Q: The target is a restriction endonuclease type IV Mrr domain-containing protein.

Target sequence: MRNTLSYEEISDGTHFEELVAAYFRDIKEDKNNNISNVDLIQNGIGSDGGVDILIDFSISDDIKIFKRRWIVQCKFWDKNIPASAINTINIPTLIHSYKASGYLLICKSNPTETVTKLFTRLNDECRYNYHYEYWDGRQFLQKLKIRRSLFEVFFPDYNEFLTSKLPTQ

Starting minibinder: MSWIERLFKYGMKKNGLLTPEQEEKLRKFFKDEPEKAEEFYKKYRKSFPQSPETMKKLIELIN

Predicted complex (target, then binder):
């Protein structure tokens, strides 16, 4: 029985991508956020030019509803994610061509320091106001901890552990 | 149970389409025809595989 939330119940990259998609679909259910809608397009098995998921958030500032588009790349690797694995030189072109606001790398492991330093520099110096973000494996697990609706589907052994601790009558 | 079967079971449940009969047919479908189940997932994964439309198509397939 698993007593901690971990990626051990996630079988492969396709499973991980479904978990990521489900996470973002669940966000619109949060109270007190400005997100009125989340539309996702998932590319098929395998990457299509460095875009696994394309997300459109509908965000309100109480005057108007704005669309904010993100490109998401998922990497279910045990090794750290090097710049070559995500083709970092092409990322600005992807953001531009999809009319996106930013790019998010989500991984089971960590990006290399080369990647994180590059993203920091691009965020600080980008003339197009593009955003470059990453969530490493620990960060994504922290975000998943409050997504109880996902546990039955993606973490069934952990879910069983949690429900076994409830008092019975 | 495979994670794809769990995903479909959840999608049916969320859309009010999961009955004991459909749950048993889904289990048999994944046990007896796992290649067709994977083909169905691959066909519909781009269009939100747990959508009501997709789940209704899955029910038609497993009946």
């Amino acid at each position: 029985m698993r007593n901690t939330l971990s990626y051990e119940e996630i079988s492969d990259g396709t499973h991980f991508e479904e978990l990521v998609a489900a996470y973002f679909r669940d966000i619109k259910e949060d109270k007190n956020n400005n997100i009125s809608n989340v539309d996702l397009i998932q590319n098929g098995i395998g990457s299509d030019g460095g875009v696994d998921i394309l997300i459109d958030f509908s965000i309100s500032d109480d005057i108007k509803i704005f669309k904010r588009r993100w490109i998401v790349q998922c990497k279910f690797w045990d090794k750290n994610i090097p710049a070559s694995a995500i083709n970092t030189i092409n990322i600005p072109t992807l953001i531009h061509s999809y009319k996106a606001s930013g790019y998010l790398l989500i991984c089971k492991s960590n990006p290399t320091e080369t990647v994180t330093k590059l993203f920091t520099r691009l965020n600080d110096e980008c003339r197009y106001n593009y955003h470059y973000e990453y969530w490493d494996g620990r960060q994504f697990l922290q975000k998943l901890k409050i997504r109880r609706s996902l546990f039955e589907v993606f973490f069934p052994d952990y879910n069983e552990f949690l429900t076994s601790k409830l008092p019975t009558q | 149970m495979s994670w794809i079967e769990r995903l479909f079971k959840y999608g049916m449940k969320k859309n009010g389409l999961l009955t004991p009969e459909q749950e048993e047919k889904l289990r048999k479908f994944f046990k007896d025809e796992p290649e067709k189940a994977e083909e169905f997932y691959k066909k519909y994964r781009k269009s939100f595989p747990q959508s009501p439309e997709t789940m209704k198509k899955l029910i038609e397939l497993i009946n």

A: All structures and outcomes here come from computation, and none is measured in an experiment.

Q: What does R6K/L7V/K46E do to the binder?

A: In helix 1, R6 hydrogen-bonds to the target's V153 backbone and contacts its P156, while L7 rests against target E18. Loop residue K46 grazes target I41, Q42 and N43. The design is predicted to bind more weakly. K6 meets target V153 without the hydrogen bond, and V7 contacts target E18 and F154. Binder K13 loses its salt bridge to target E152, and binder F48 leaves target R25. These losses may share the blame.

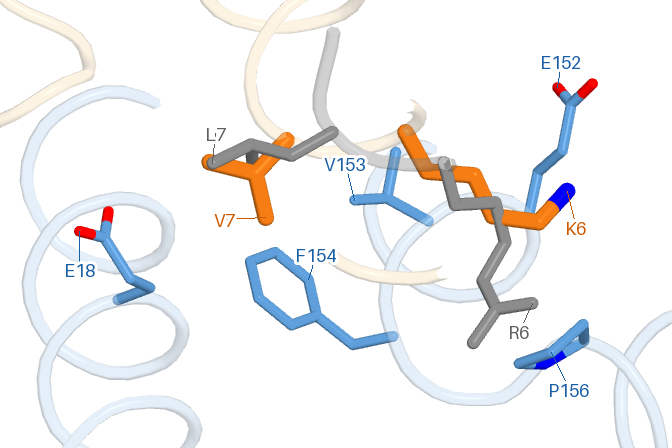
R6K/L7V near target E18, E152, V153, F154 and P156, with old side chains gray, new ones orange and target residues blue. Throughout, dashed lines are the polar contacts of just the one model drawn; the text counts only contacts that most of the models share.

Q: What about L7Y alone?

A: This replaces the leucine against target E18 and is predicted to impair binding greatly. No reliable placement emerges; perhaps the ring is too bulky here.

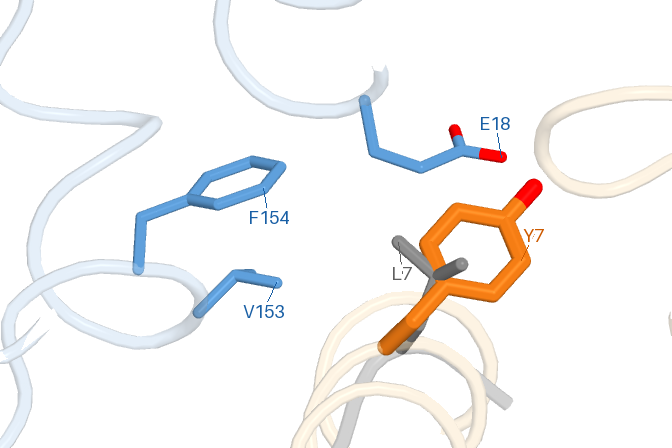
L7Y overlaid on the parent's pose, with target E18, V153 and F154.

Q: And E33H/S47K?

A: Neither loop residue consistently touches the target. Much weaker binding is predicted, with no dependable bound arrangement. The contacts do not explain why.

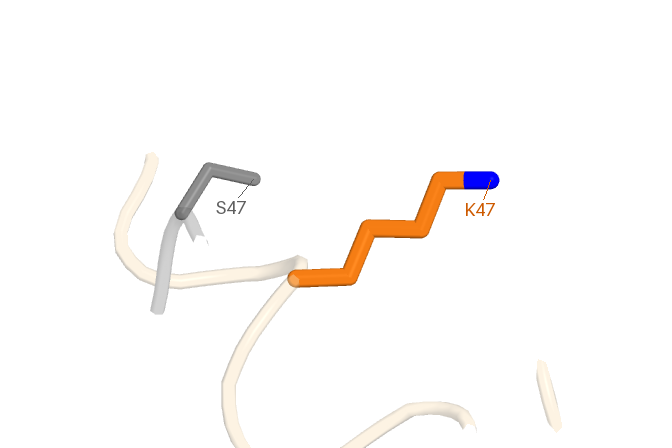
S47K overlaid on the parent's pose, with no target residue close enough to draw.

Q: How does L7T/R45Y fare?

A: L7 contacts target E18, while loop residue R45 forms a salt bridge with target E17 and a hydrogen bond to the target's G44 backbone. The design is predicted to bind far more weakly. Both replacements only skim the target, and binder F48 loses target R25. Removing a positive charge from this acidic patch probably contributes.

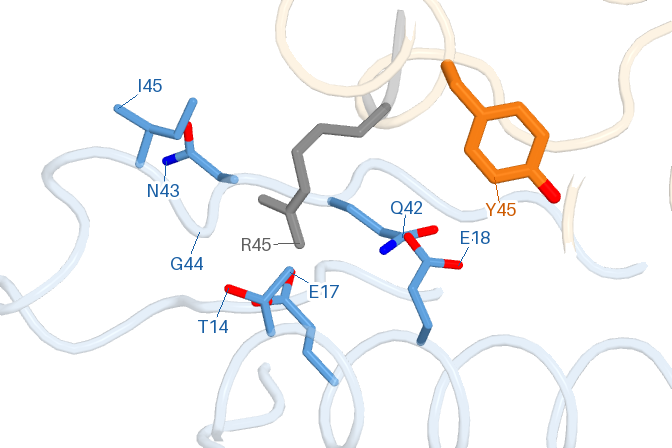
R45Y with target residues including E17, E18 and G44.

Q: What happens with S47K/Q50L/L61F?

A: Loop residue Q50 brushes target E18; S47 and helix 4's L61 have no lasting contact. Predicted binding is about the same. K47 grazes target Q42, and L50 grazes target R25. Binder W3 gains a hydrogen bond to target S11, possibly offsetting the lost contacts of binder K13 and F48.

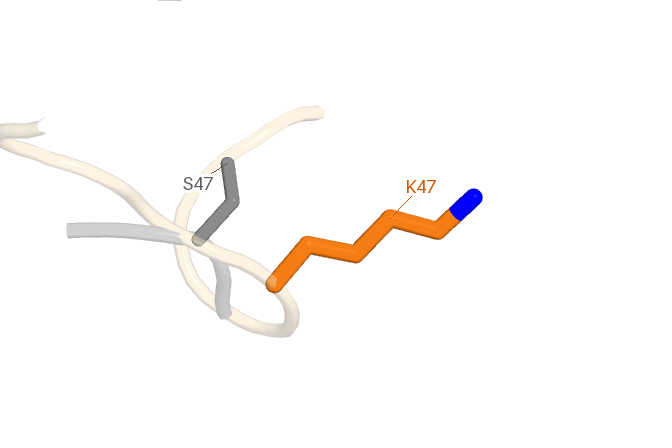
S47K, with no target residue within drawing range.

Q: And L7R/Y10L?

A: These helix 1 residues lie against target E18 and V153, respectively. The pair is predicted to impair binding severely, leaving the binder's placement uncertain. Arginine may fit poorly despite the nearby glutamate, but its effect cannot be separated from that of Y10L.

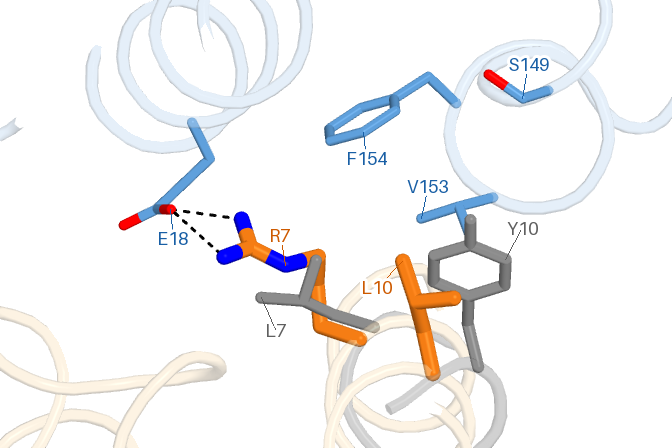
L7R/Y10L with target E18, S149, V153 and F154.

Q: What comes of R6P/K42R/R45Q?

A: R6 engages target V153 and P156, R45 engages target E17 and G44, and helix 3's K42 has no regular partner. Weaker binding is predicted. P6 touches target V153 without hydrogen bonding, Q45 only brushes target T14 and Q42, and binder K13 loses its salt bridge. Losing both arginines' polar contacts is a likely cause, and proline may also strain the helix.

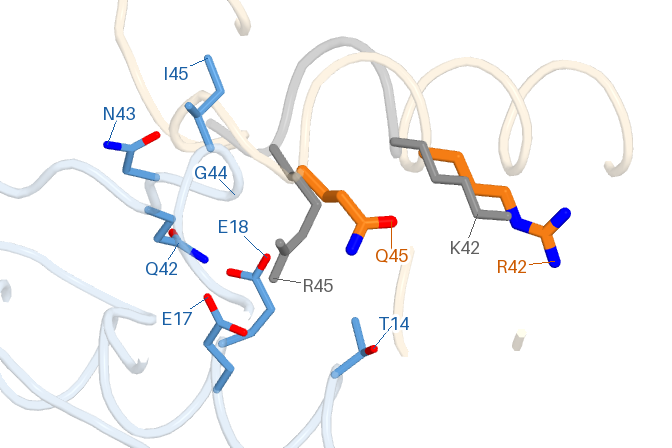
R45Q/K42R with target residues including T14, E17, Q42 and G44.

Q: What does L7M do?

A: It again changes the side chain beside target E18, and predicted binding is essentially unchanged. M7 keeps that contact, and binder W3 gains a hydrogen bond to target S11. Flexible, nonpolar and close to leucine in size, methionine seems to fill the same role. The starting design remains the parent.

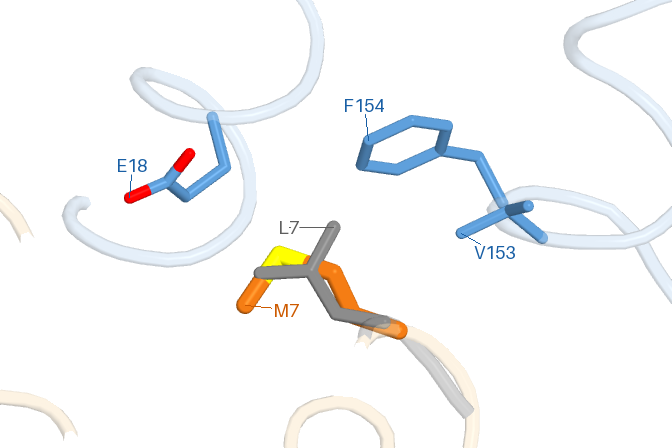
L7M with target E18, V153 and F154.

Q: How about I4L/R27D/S47K?

A: These sit in helix 1, helix 2 and a loop, none in sustained contact with the target. The design is predicted to bind more tightly and becomes the parent. K47 lightly touches target R25 and L40, which hardly explains the gain. S47K has now accompanied three different outcomes, so it cannot take the credit alone.

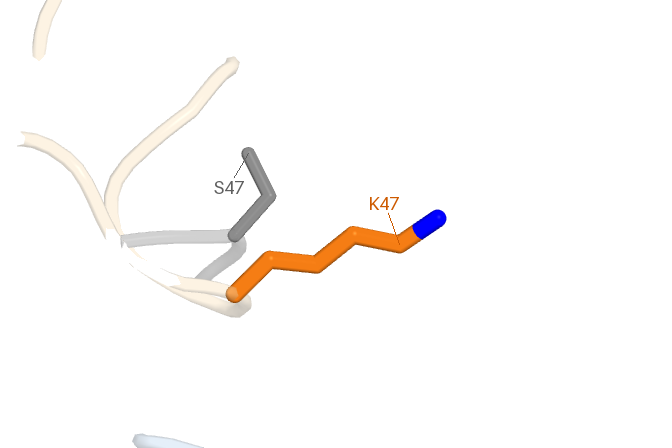
S47K, with no target residue near enough to show.

Q: What does W3Q do to this parent?

A: W3, in helix 1, lies against target T14, H15 and E18 and hydrogen-bonds to target S11. The mutation is predicted to impair binding greatly, and no trustworthy pose results. Glutamine probably cannot replace the broad packing surface of the indole ring.

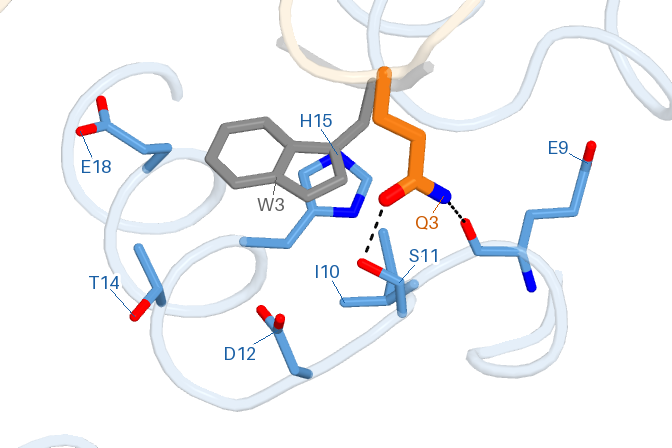
W3Q with target residues including S11, T14, H15 and E18.

Q: And Y44H?

A: Y44, in helix 3, makes no persistent target contact. Predicted binding stays about level, and the parent is kept. Histidine makes none either, which likely explains the tolerance.

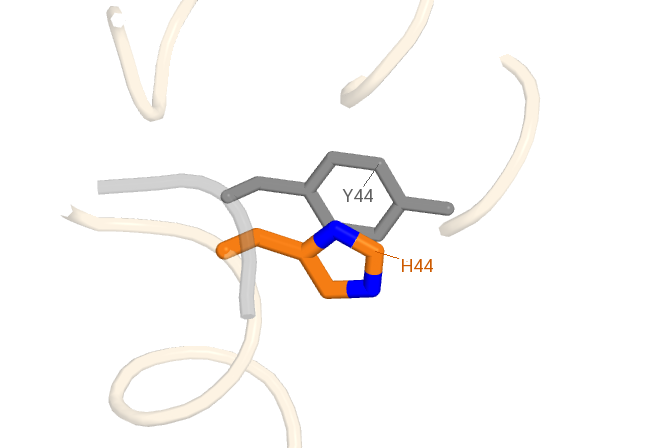
Y44H, with no target residue close enough to appear.

Q: What follows from R6E/L7W?

A: R6 contacts the target's V153 backbone and P156, and L7 meets its E18. This design is predicted to bind much more weakly. W7 reaches target E18, V153 and F154, but E6 scarcely contacts V153. Glutamate cannot donate arginine's hydrogen bond and may be repelled by target E152, while tryptophan may crowd the site.

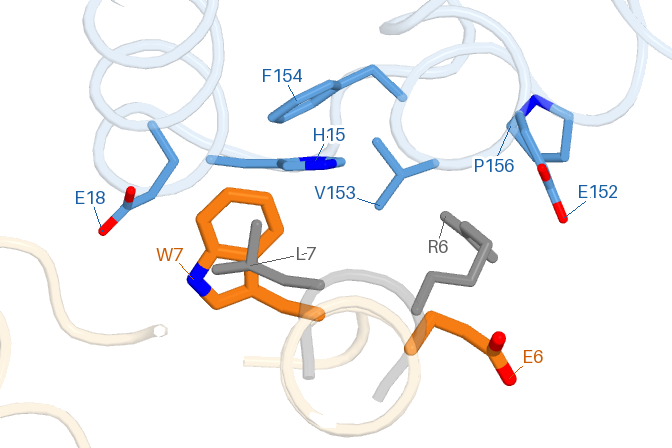
R6E/L7W with target residues including E18, E152, V153 and F154.

Q: What about Y10E?

A: Y10 leans on target V153. The mutation is predicted to improve binding and is carried forward. E10 keeps that contact, so the ring appears unnecessary, though the contacts give no clear reason for the gain.

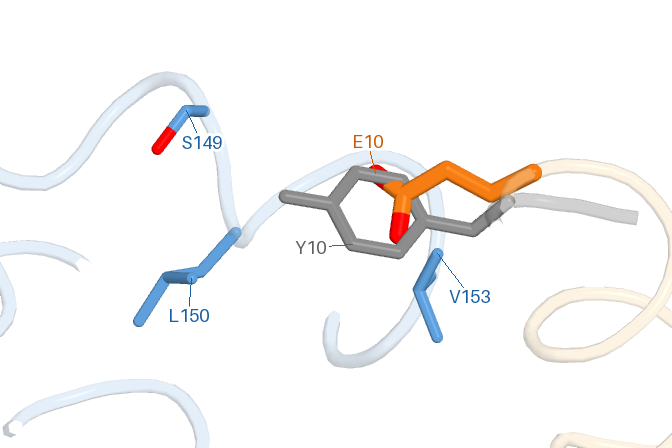
Y10E with target S149, L150 and V153.

Q: How does Y41F turn out?

A: Y41, in helix 3, sits against target T14 and E18 and hydrogen-bonds to the latter. The design is predicted to bind more weakly. F41 retains the packing but lacks the hydroxyl for that bond, which is probably the main cost. Binder L7 also loses target E18, and a new salt bridge from binder R45 to E18 apparently fails to compensate.

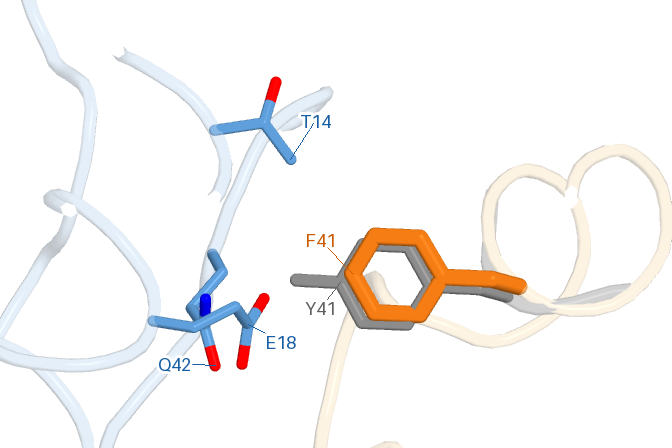
Y41F with target T14, E18 and Q42.

Q: And E10Q/F48D?

A: E10 touches target V153, and loop residue F48 touches target R25. Tighter binding is predicted, making this the parent. Both contacts persist, while Q10 adds a hydrogen bond to the target's S149 backbone and D48 forms a salt bridge with target R25. Binder R6 bonds to the backbone of target E152, binder K13 pairs with its side chain, and binder Y41 reaches target I45. The amide donor and the complementary charge could both help; neither is tested alone.

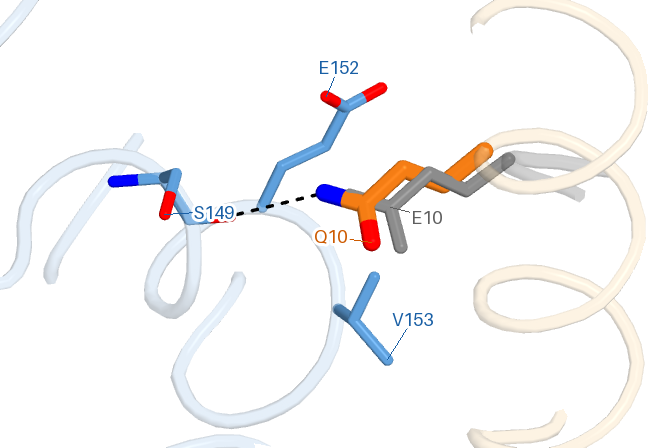
E10Q with target S149, E152 and V153.

Q: What does Q10R/R45K/D48G do?

A: In the parent, Q10 bonds to target S149 and D48 pairs with target R25, while R45 engages the target's E17, N43 backbone and I45. The mutations are predicted to impair binding. R10 forms a salt bridge with target E152, but binder R6 and K13 lose their bonds to it, suggesting competition. K45 keeps only target E17, and G48 hardly reaches target R25. Shorter side chains probably loosen the loop's hold, although binder P49 now meets target E18.

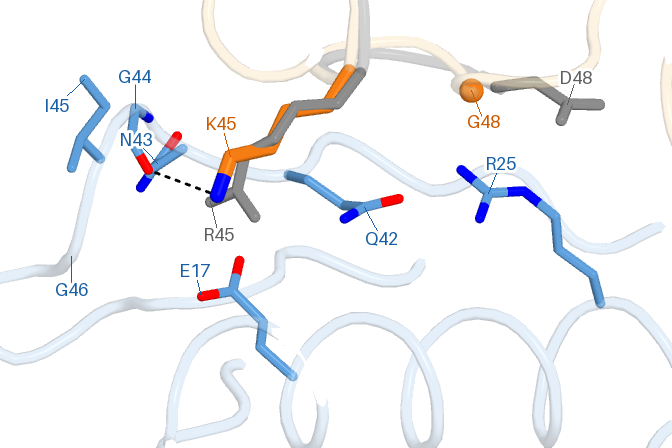
R45K/D48G with target residues including E17, R25, N43 and I45.

Q: Which design is best overall?

A: The one carrying I4L/Y10Q/R27D/S47K/F48D relative to the start. It is predicted to bind far more tightly than the starting design, with a confidently modelled interface.

Its sequence: MSWLERLFKQGMKKNGLLTPEQEEKLDKFFKDEPEKAEEFYKKYRKKDPQSPETMKKLIELIN

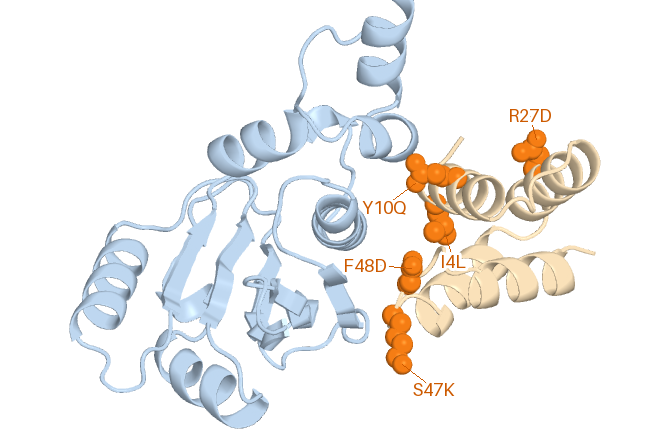
The final complex, with the target pale blue, the binder pale orange and side chains differing from the start as orange spheres.

Q: What does this target want from a binder?

A: Along binder helix 1, the predictions favor tryptophan at 3 against target T14, H15 and E18, arginine at 6 for the target's E152 and V153 backbone, and leucine or methionine at 7. At 10, glutamate is preferred to tyrosine, and glutamine does well alongside binder D48. Binder K13 complements target E152.

Farther along the binder, they favor tyrosine at 41 for its hydrogen bond to target E18, arginine at 45 for target E17, and aspartate at 48 opposite target R25. They argue against glutamine at 3, bulky rings at 7 and removing the hydroxyl at 41. Replacing binder R6 or R45 also looks costly, though that evidence comes only from combined mutations.